Designing an antibody Fv against an arsenate reductase

The site on arsenate reductase from Thermobifida halotolerans posed a problem of mixed chemistry. Small nonpolar side chains on its strands lay among arginines and a glutamate, while the nearby loop and helices presented further acidic groups. A binder had to cover nonpolar surface while accommodating charges of both signs.

Target sequence: MAEFDLLLATGMRAVARPEPSRLRLALDPAHESAARDLADRESRCCPFFTFAFTRYGGRLLVEVSVPDPRVPVLDALADRAVAVLRGASR

Starting antibody Fv: VH: QVQLLESGGGLVQPGGSLRLSCAASGFTSKYDTMSWVRQAPGKGLEWVSGIDRNGYFIYYADSVKGRFTISRDNSKNTLYLQMNSLRAEDTAVYYCARRVVFRGGNRIREYWGQGTLVTVSS VL: QSVLTQPPSASGTPGQRVTISCSGSSSNIGRYDVSWYQQLPGTAPKLLIYKNNKRPSGVPDRFSGSKSGTSASLAISGLQSEDEADYYCSAEDSSLDAHVFGGGTKLTVL

Predicted complex (target, then binder):
């Protein structure tokens, strides 16, 4: 969870939830290597996370996926992401 | 009880423009995706465009990129599709669809309108 | 031509089990969850299956879905006359950055 706070703080611009087990984040592309590094460390700690990175329209998109039993973990992450965005927008 | 109602369809000449609306009623949700899906007469379903709750994640089918613009106004609970440079192959019933993701498990709801007909003909 | 391939038609008799296939690729079904839709004549599509094998509330359990590799299947057991409809598979596609539908299968109940 601490690694996700760091990932969210790397300039997250938007969050969406296309499915219950999938969370989509838009990050500042300047932070790609840091974000990949954080995702990689989190995957080693908590191997039920899957991270997929895509560049689209000058944006860095990160999808975080979990197996069905771990959806409550993703719920908590989604709530934190929304809270970070609301706090960052001031 | 109607949840989604499309409007704005009609007859237009090639090269013309139309703006479709989809009025949503009922509850609001933090996590929804709204989409336009079209169906030409006697043909299958074709996904056209999608937009997330806050309007940041926007996607288009290749067949409409550069000509169509999706948007939403959450204060009016309304989805829009601005269609420019219309072609005969854009003739279809246009459906509005909404997928809502609920917290607490693998739960979703998906709602569809009844569609609005767009005819592009000279 | 559809990115996802379905047989154009299928048939069965009441009480039988029918399956409808959906063939895709690594950029769509191989990577993302599959949904299935039912479209009765003259009506809007209705979601039958999401996340490969989950049924929304109100969909009978005689409808089931599965996915293997780059292919998906919809099964309808205990076939009934009201199941006569068009059926579509759907998934995201990473190479198109879009959602795609299969070409549809017209199911006839004999």
């Amino acid at each position: 969870m601490a690694e996700f706070d760091l990932l969210l703080a790397t300039g997250m611009r938007a969050v969406a939830r296309p499915e219950p087990s999938r969370l989509r984040l838009a990050l500042d592309p300047a932070h790609e290597s840091a974000a990949r590094d954080l995702a990689d460390r989190e995957s080693r700690c908590c191997p039920f996370f899957t991270f997929a990175f895509t560049r689209y329209g000058g944006r860095l998109l990160v999808e975080v996926s979990v197996p069905d039993p771990r959806v409550p973990v993703l719920d908590a992450l989604a709530d934190r992401a929304v809270a970070v965005l609301r706090g960052a927008s001031r | 009880q109607v949840q989604l109602l499309e409007s704005g369809g009609g007859l237009v000449q090639p090269g013309g423009s139309l703006r479709l609306s989809c009025a949503a009623s009922g509850f609001t949700s933090k996590y929804d995706t709204m989409s336009w899906v079209r169906q030409a007469p006697g043909k299958g379903l074709e996904w056209v465009s999608g937009i997330d709750r806050n309007g940041y994640f926007i996607y288009y089918a290749d067949s409409v990129k550069g000509r169509f613009t999706i948007s939403r106004d959450n204060s009016k609970n309304t989805l829009y599709l601005q269609m420019n440079s219309l072609r005969a192959e854009d003739t279809a019933v246009y459906y509005c669809a909404r997928r809502v993701v609920f917290r607490g498990g693998n739960r979703i709801r998906e709602y569809w309108g009844q569609g609005t007909l767009v005819t592009v003909s000279s | 031509q559809s990115v996802l391939t379905q047989p154009p038609s299928a048939s069965g008799t009441p009480g039988q089990r029918v399956t409808i296939s959906c063939s895709g690729s690594s950029s769509n079904i191989g990577r993302y969850d599959v949904s299935w839709y039912q479209q009765l004549p003259g009506t809007a599509p209705k979601l039958l299956i999401y996340k490969n094998n989950k049924r929304p509330s109100g969909v009978p359990d005689r409808f089931s879905g599965s996915k293997s590799g780059t292919s998906a299947s919809l099964a309808i057991s205990g076939l009934q006359s009201e199941d006569e409809a068009d059926y579509y598979c759907s998934a995201e596609d990473s190479s198109l950055d879009a959602h795609v539908f299969g070409g549809g299968t017209k199911l006839t109940v004999l």

All structures and binding effects described here came from computational prediction, and none was measured. Binder residues carry H: or L: for the heavy or light chain, target residues have no prefix, and numbering runs sequentially along each chain. Each design was made from the best design so far and compared with it.

Versus the starting design, L:Arg31Gly was predicted to bind worse. This CDR-L1 arginine had only grazed Ala52, and glycine made no steady contact. Next door, L:Tyr32 also lost its packing against Arg22. Glycine may have loosened the loop, although such a marginal original contact explained little. The arginine stayed.

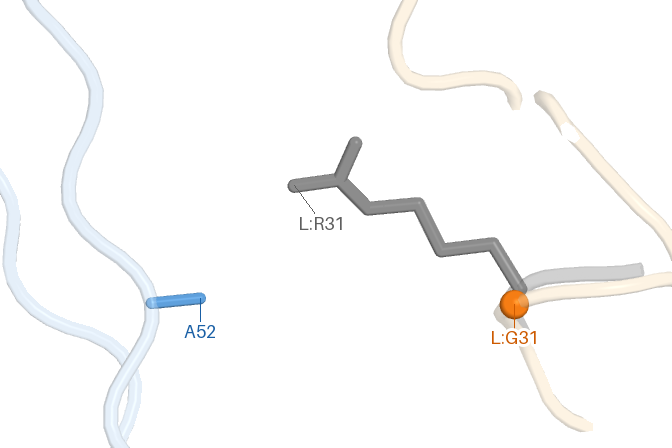
L:Arg31Gly near target Ala52, with the old side chain in gray, the new one in orange and target residues in blue. The close-ups each come from a single predicted structure, whose polar contacts are dashed; only those that persist from model to model count as bonds in the text.

For H:Phe57Ile, the model expected binding to fall. The CDR-H2 phenylalanine had lain across Ala14, Val15, Ala16, Arg24, Leu25, Ala26 and Leu61, a largely nonpolar patch on the strands. With isoleucine, no reliable binding pose emerged. Isoleucine is hydrophobic too, so the patch probably needed the breadth and flatness of the ring. Phenylalanine was retained.

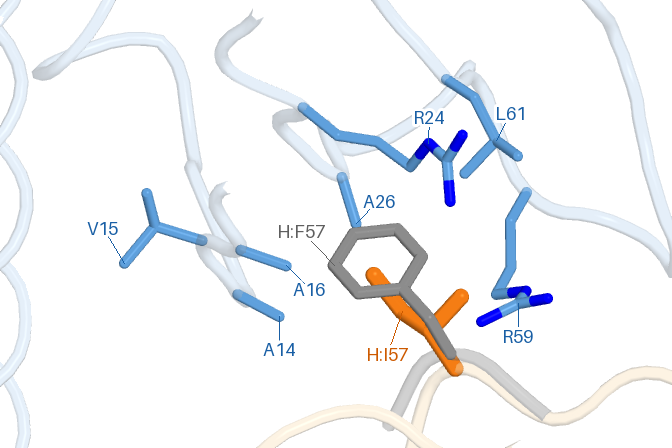
H:Phe57Ile laid onto the earlier design's pose, with target Ala14, Val15, Ala16, Arg24, Ala26 and Leu61.

The L:Glu92Gln substitution compromised predicted affinity and was dropped. In CDR-L3, the glutamate had formed salt bridges with Arg22 and Arg24, despite sitting near the like charge of Glu63. Glutamine, similar in size but neutral, hydrogen-bonded to the same arginines. The charge pairing was apparently worth more than relief from the repulsion.

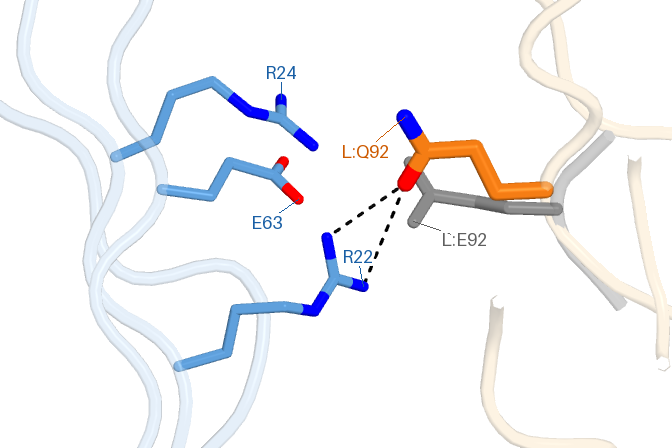
L:Glu92Gln beside target Arg22, Arg24 and Glu63.

Against the best design so far, H:Arg103Lys was predicted to bind about equally well. At this CDR-H3 position, lysine reproduced both the packing on Asp75 and the salt bridge with Asp79. Either long, basic side chain seemed able to serve this acidic stretch of helix. With nothing gained, arginine remained.

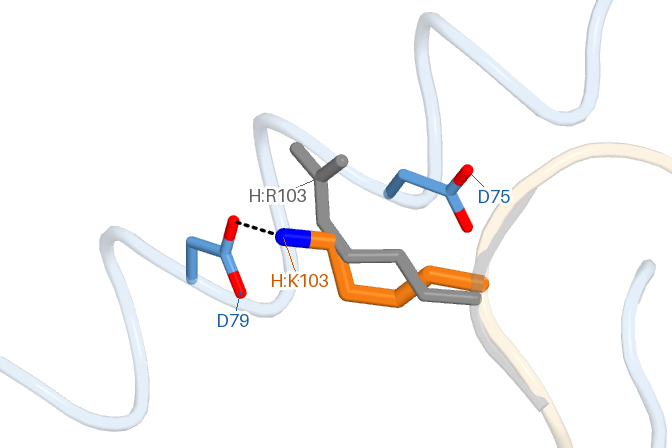
H:Arg103Lys beside target Asp75 and Asp79.

For H:Tyr31Phe/L:Asp97His, the model expected binding to rise. In CDR-H1, tyrosine had packed on Arg17 and Val82, and phenylalanine extended this to Val15, Ala16 and Ala78. Losing the hydroxyl plausibly let the ring settle among these nonpolar residues. In CDR-L3, histidine packed on the target's Tyr56, as aspartate had. The gain could not be divided between the substitutions, and both were carried forward.

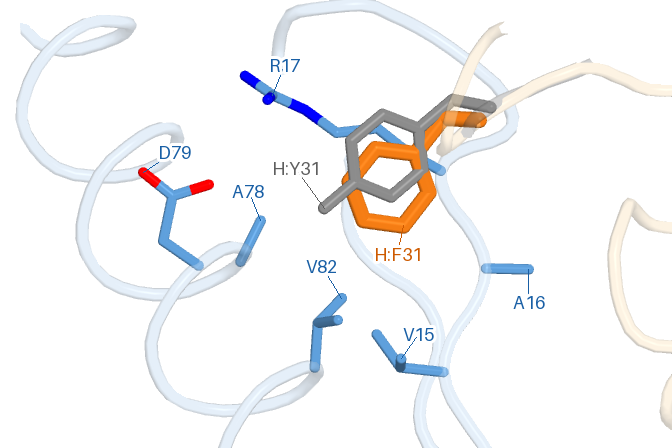
H:Tyr31Phe among target Val15, Ala16, Arg17, Ala78 and Val82.

The L:Tyr32Arg substitution left predicted affinity about unchanged. Like the CDR-L1 tyrosine, arginine packed on Arg22. It added a salt bridge with Glu63 but also brought its positive charge close to that of Arg22, so attraction and repulsion may have cancelled. Tyrosine was kept.

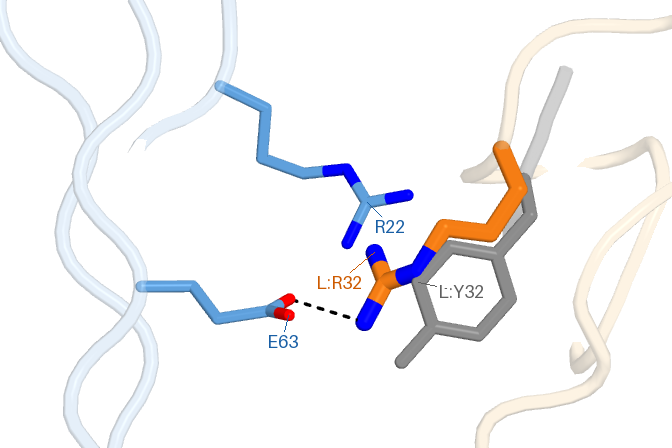
L:Tyr32Arg beside target Arg22 and Glu63.

Versus the best design so far, H:Phe57Tyr/L:Tyr32Glu was predicted to bind far worse. The complex could not be placed with confidence, leaving no new contacts to read. A hydroxyl at H:57 may have been hard to fit against the strand patch, while glutamate replaced the ring that had rested on Arg22. Either could have contributed, and neither was kept.

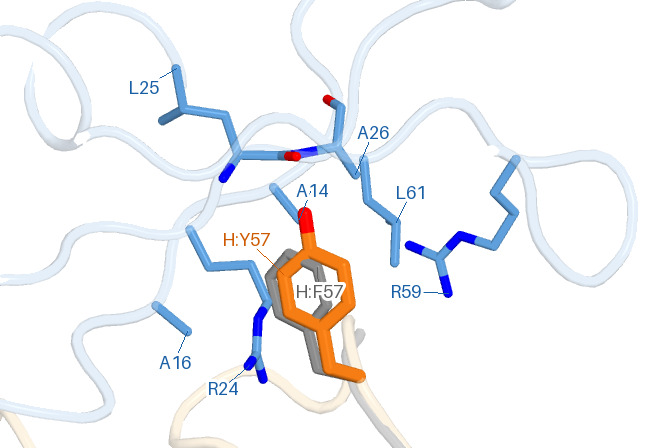
H:Phe57Tyr laid onto the earlier design's pose, with target Ala14, Ala16, Arg24, Leu25, Ala26 and Leu61.

For H:Phe31Leu/H:Gly105Thr, the model expected binding to hold. Leucine still packed on Val15, Arg17 and Val82 but no longer reached Ala16 or Ala78. In CDR-H3, glycine had brushed Pro20 and Val71, whereas threonine made no lasting contact, and neighbouring H:Gly104 lost its backbone hydrogen bond to Asp75. These losses did not explain the even result, though leucine may have supplied enough nonpolar cover. The pair was not adopted.

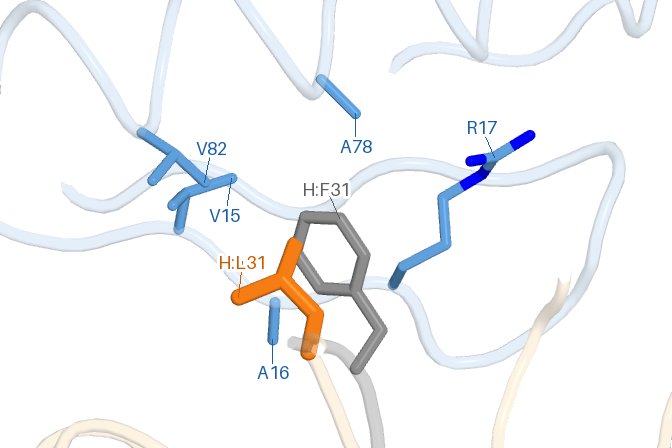
H:Phe31Leu among target Val15, Ala16, Arg17, Ala78 and Val82.

The H:Ile108Leu substitution boosted predicted affinity and was carried forward. Both isomers packed on Pro20 from CDR-H3, so the contacts did not reveal why. Moving the branch one carbon away from the backbone may have eased the fit against the proline ring.

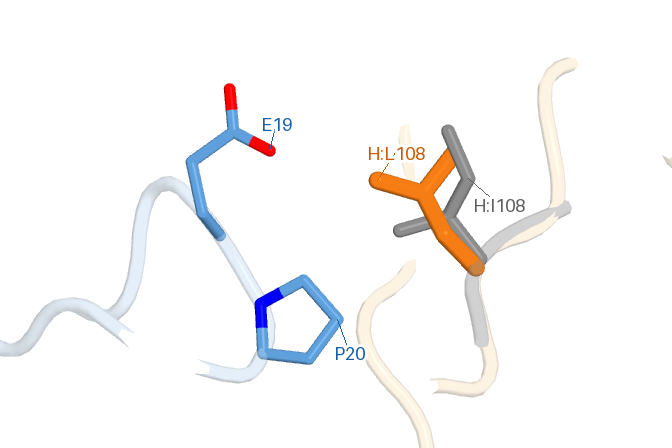
H:Ile108Leu beside target Glu19 and Pro20.

Compared with the best design so far, H:Tyr56Gln was predicted to bind better. The CDR-H2 tyrosine had packed on Arg13 and Ala14 and made a backbone hydrogen bond to Arg59. Glutamine kept that bond and the Ala14 contact while giving up Arg13. No added contact accounted for the gain, but a slimmer, flexible polar side chain may have suited this arginine-flanked spot. Glutamine joined the best design.

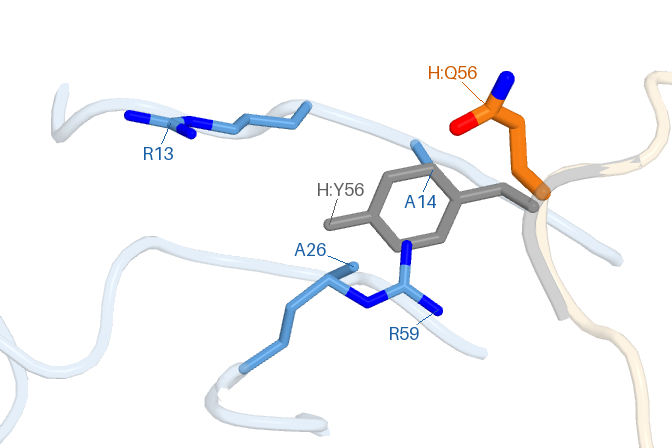
H:Tyr56Gln near target Arg13, Ala14, Ala26 and Arg59.

For H:Phe57Tyr/L:Lys51His/L:Glu92Asp, the model expected binding to fall sharply, and it found no dependable pose. Besides adding a hydroxyl over the strand patch, this design removed the CDR-L2 lysine that had hydrogen-bonded to Ser21 and formed a salt bridge with Asp68. It also shortened the acid that reached Arg22 and Arg24. Tyrosine at H:57 was suspect, having featured in an earlier steep drop, but was not isolated. The whole set was discarded.

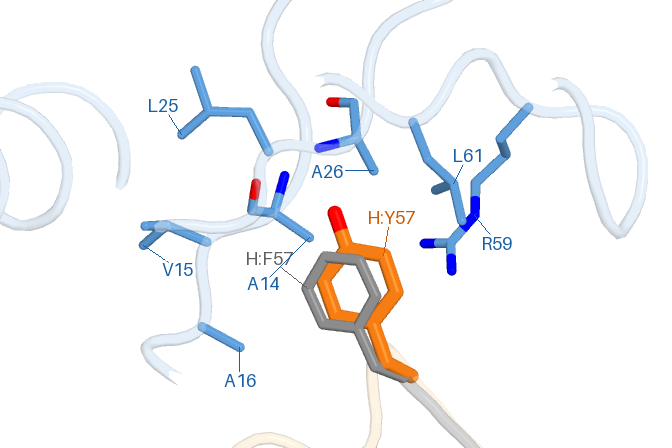
H:Phe57Tyr laid onto the earlier design's pose, with target Ala14, Val15, Ala16, Leu25, Ala26 and Leu61.

The L:Tyr32Ser substitution was predicted to spare affinity. In the best design so far, the tyrosine packed on Arg22 and Glu63 and hydrogen-bonded to the latter, while serine had no persistent contact. Together with the even result for arginine, this suggested that the tyrosine's contacts contributed little on balance. Serine offered no advantage and was not kept.

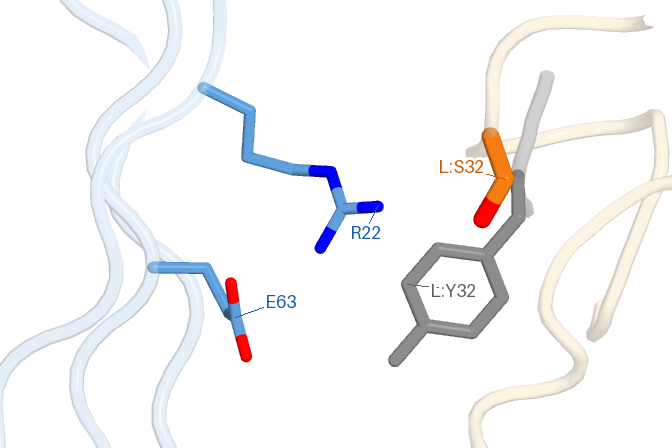
L:Tyr32Ser near target Arg22 and Glu63.

Versus the best design so far, H:Phe57Asn/L:Tyr32Trp was predicted to bind worse. Asparagine exchanged the ring's broad packing for a hydrogen bond to Arg59, and tryptophan packed on Arg22 and Glu63 without tyrosine's hydrogen bond. The interface also rearranged. H:Asn54 gained packing and a backbone hydrogen bond with Val15, and H:Tyr60 a backbone hydrogen bond to the target's Tyr56. Meanwhile H:Gln56 let go of Ala14 and Arg59, and H:Arg99 lost its salt bridge with Glu19. The new polar contacts apparently could not repay the losses, and both substitutions were dropped.

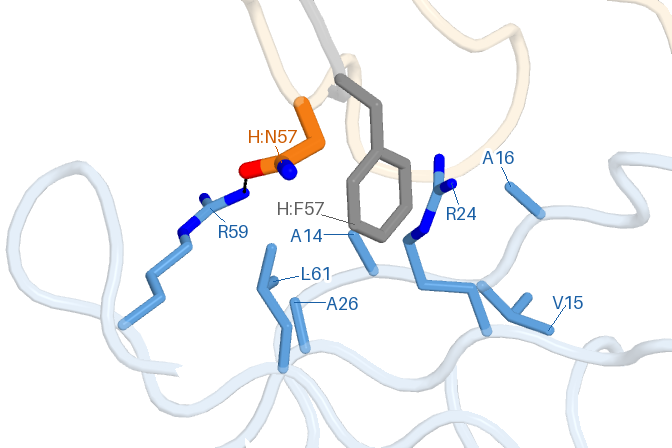
H:Phe57Asn with target Ala14, Val15, Ala16, Arg24, Ala26, Arg59 and Leu61.

For H:Phe31Tyr/H:Leu108Ile, the model expected binding to fall. Both substitutions restored starting residues. Phenylalanine had been packing on Ala16, Arg17, Ala78 and Val82, but tyrosine touched only Arg17, consistent with the hydroxyl keeping the ring from seating. Isoleucine still met Pro20, yet it had previously fared worse than leucine, so the loss could have come from either position. Neither reversion was kept.

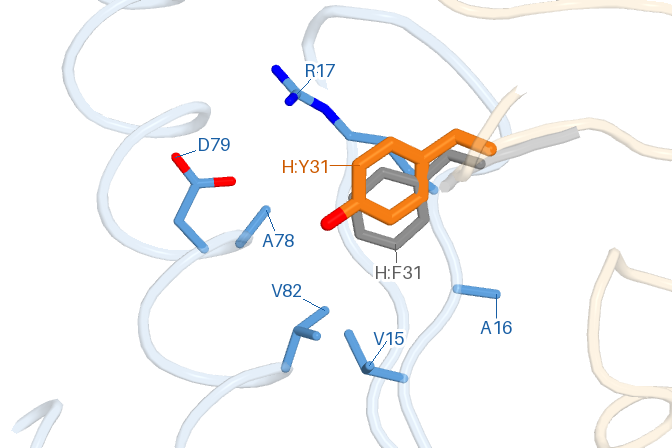
H:Phe31Tyr among target Val15, Ala16, Arg17, Ala78 and Val82.

The H:Phe57His/L:His97Phe pair severely compromised predicted affinity and was set aside. No trustworthy pose showed whether the new phenylalanine could take over histidine's packing on the target's Tyr56. At H:57, histidine offered a flat ring, but a smaller and more polar one, probably a poor cover for the strand patch. The separate effects remained unresolved.

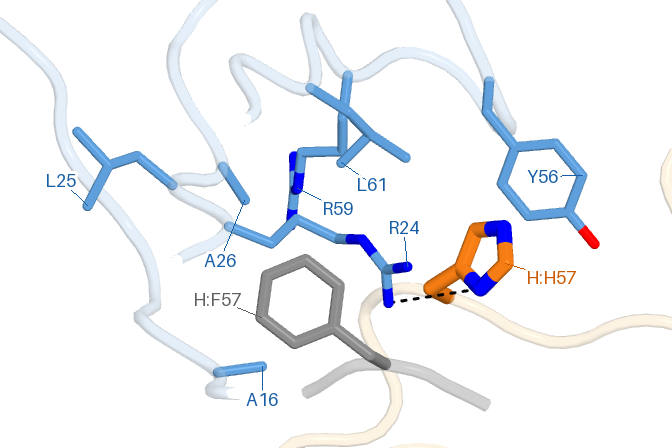
H:Phe57His laid onto the earlier design's pose, with target Ala16, Arg24, Leu25, Ala26, Tyr56 and Leu61.

Against the best design so far, H:Val101Ile/H:Arg103Tyr/H:Leu108Ile was predicted to bind better. At H:101, isoleucine brought an extra carbon to the surface valine had covered on Arg17, Glu19 and Pro20. Tyrosine gave up arginine's salt bridge with Asp79, but hydrogen-bonded to that residue and packed on both it and Asp75. Isoleucine at H:108 kept the Pro20 contact. Since leucine had been preferred there when tested alone, the gain probably arose at H:101, H:103 or both. All were carried forward together.

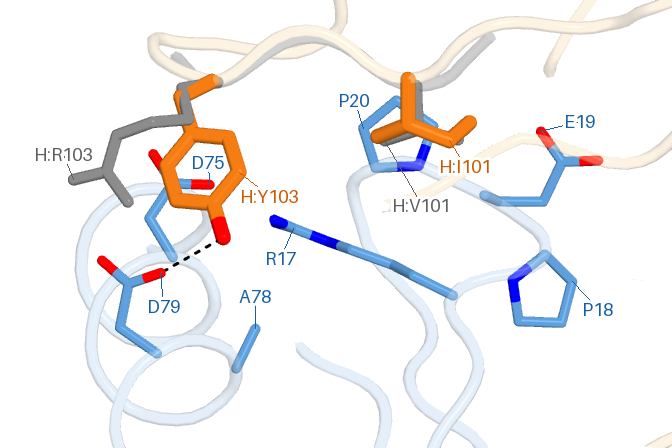
H:Val101Ile and H:Arg103Tyr with target Arg17, Glu19, Pro20, Asp75 and Asp79.

For H:Phe57Arg/H:Asn106Arg, the model expected binding to fall steeply, and no credible pose was obtained. Arginine at H:57 would have put a positive charge on the nonpolar patch, near Arg24 and Arg59. In CDR-H3, asparagine had packed on and hydrogen-bonded to Asp68. An arginine there might have paired with that acid, but this design could not show it. Neither substitution was kept.

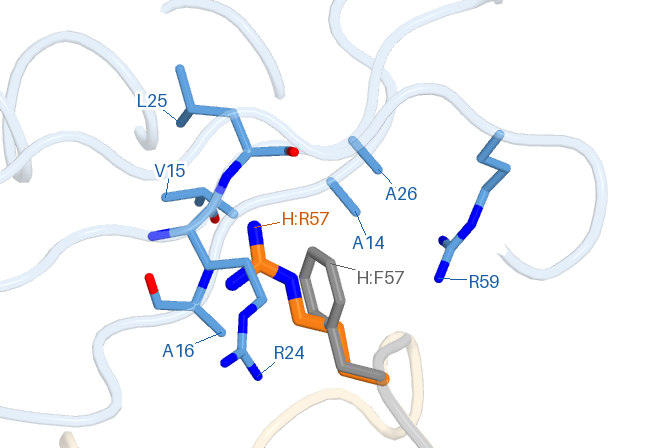
H:Phe57Arg laid onto the earlier design's pose, with target Ala14, Val15, Ala16, Arg24, Ala26 and Arg59.

The best design overall differed from the start by H:Tyr31Phe/H:Tyr56Gln/H:Val101Ile/H:Arg103Tyr/L:Asp97His, with H:108 back at its original isoleucine. It was predicted to bind far better than the starting design, with a confidently modelled interface.

Final antibody Fv: VH: QVQLLESGGGLVQPGGSLRLSCAASGFTSKFDTMSWVRQAPGKGLEWVSGIDRNGQFIYYADSVKGRFTISRDNSKNTLYLQMNSLRAEDTAVYYCARRVIFYGGNRIREYWGQGTLVTVSS VL: QSVLTQPPSASGTPGQRVTISCSGSSSNIGRYDVSWYQQLPGTAPKLLIYKNNKRPSGVPDRFSGSKSGTSASLAISGLQSEDEADYYCSAEDSSLHAHVFGGGTKLTVL

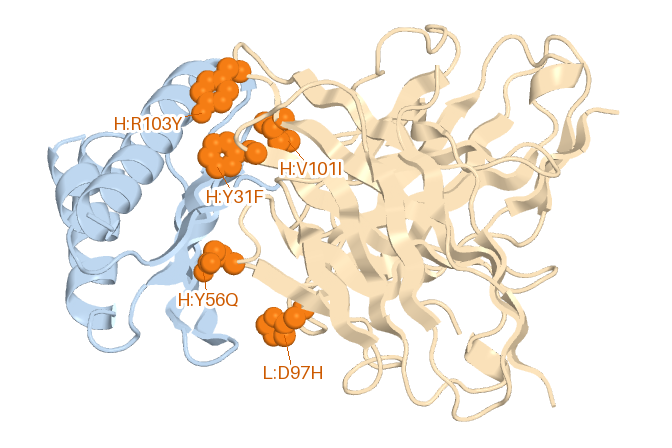
The whole final complex, with the target in pale blue, the binder in pale orange and side chains that differ from the start as orange spheres.

Above all, the predictions favored phenylalanine at H:57, covering the strand patch around Ala14, Ala16, Ala26 and Leu61. Every design that replaced it fared worse, although only isoleucine was tested alone. They also favored a nonpolar side chain without a hydroxyl at H:31, toward Ala78 and Val82, glutamine over tyrosine at H:56, and aliphatic residues at H:101 and H:108 against Pro20. Leucine had the edge at H:108 as a single substitution. At H:103, the acidic helix accepted arginine, lysine or, in the best combination, a hydrogen-bonding tyrosine.

Around this packing, the predictions favored glutamate at L:92 facing Arg22 and Arg24, and arginine over glycine at L:31, which in the final model formed a salt bridge with Glu63. That model also paired H:Lys30 with Asp79, H:Arg99 with Glu19, and L:Lys51 and L:Lys54 with Asp68, and packed L:His97 on the target's Tyr56, though none of these was tested alone. L:32 tolerated arginine or serine without benefit. The changes the predictions argued against were neutralizing L:92, putting glycine at L:31 and, most consistently, giving H:57 a branched, polar or charged side chain in place of its plain ring.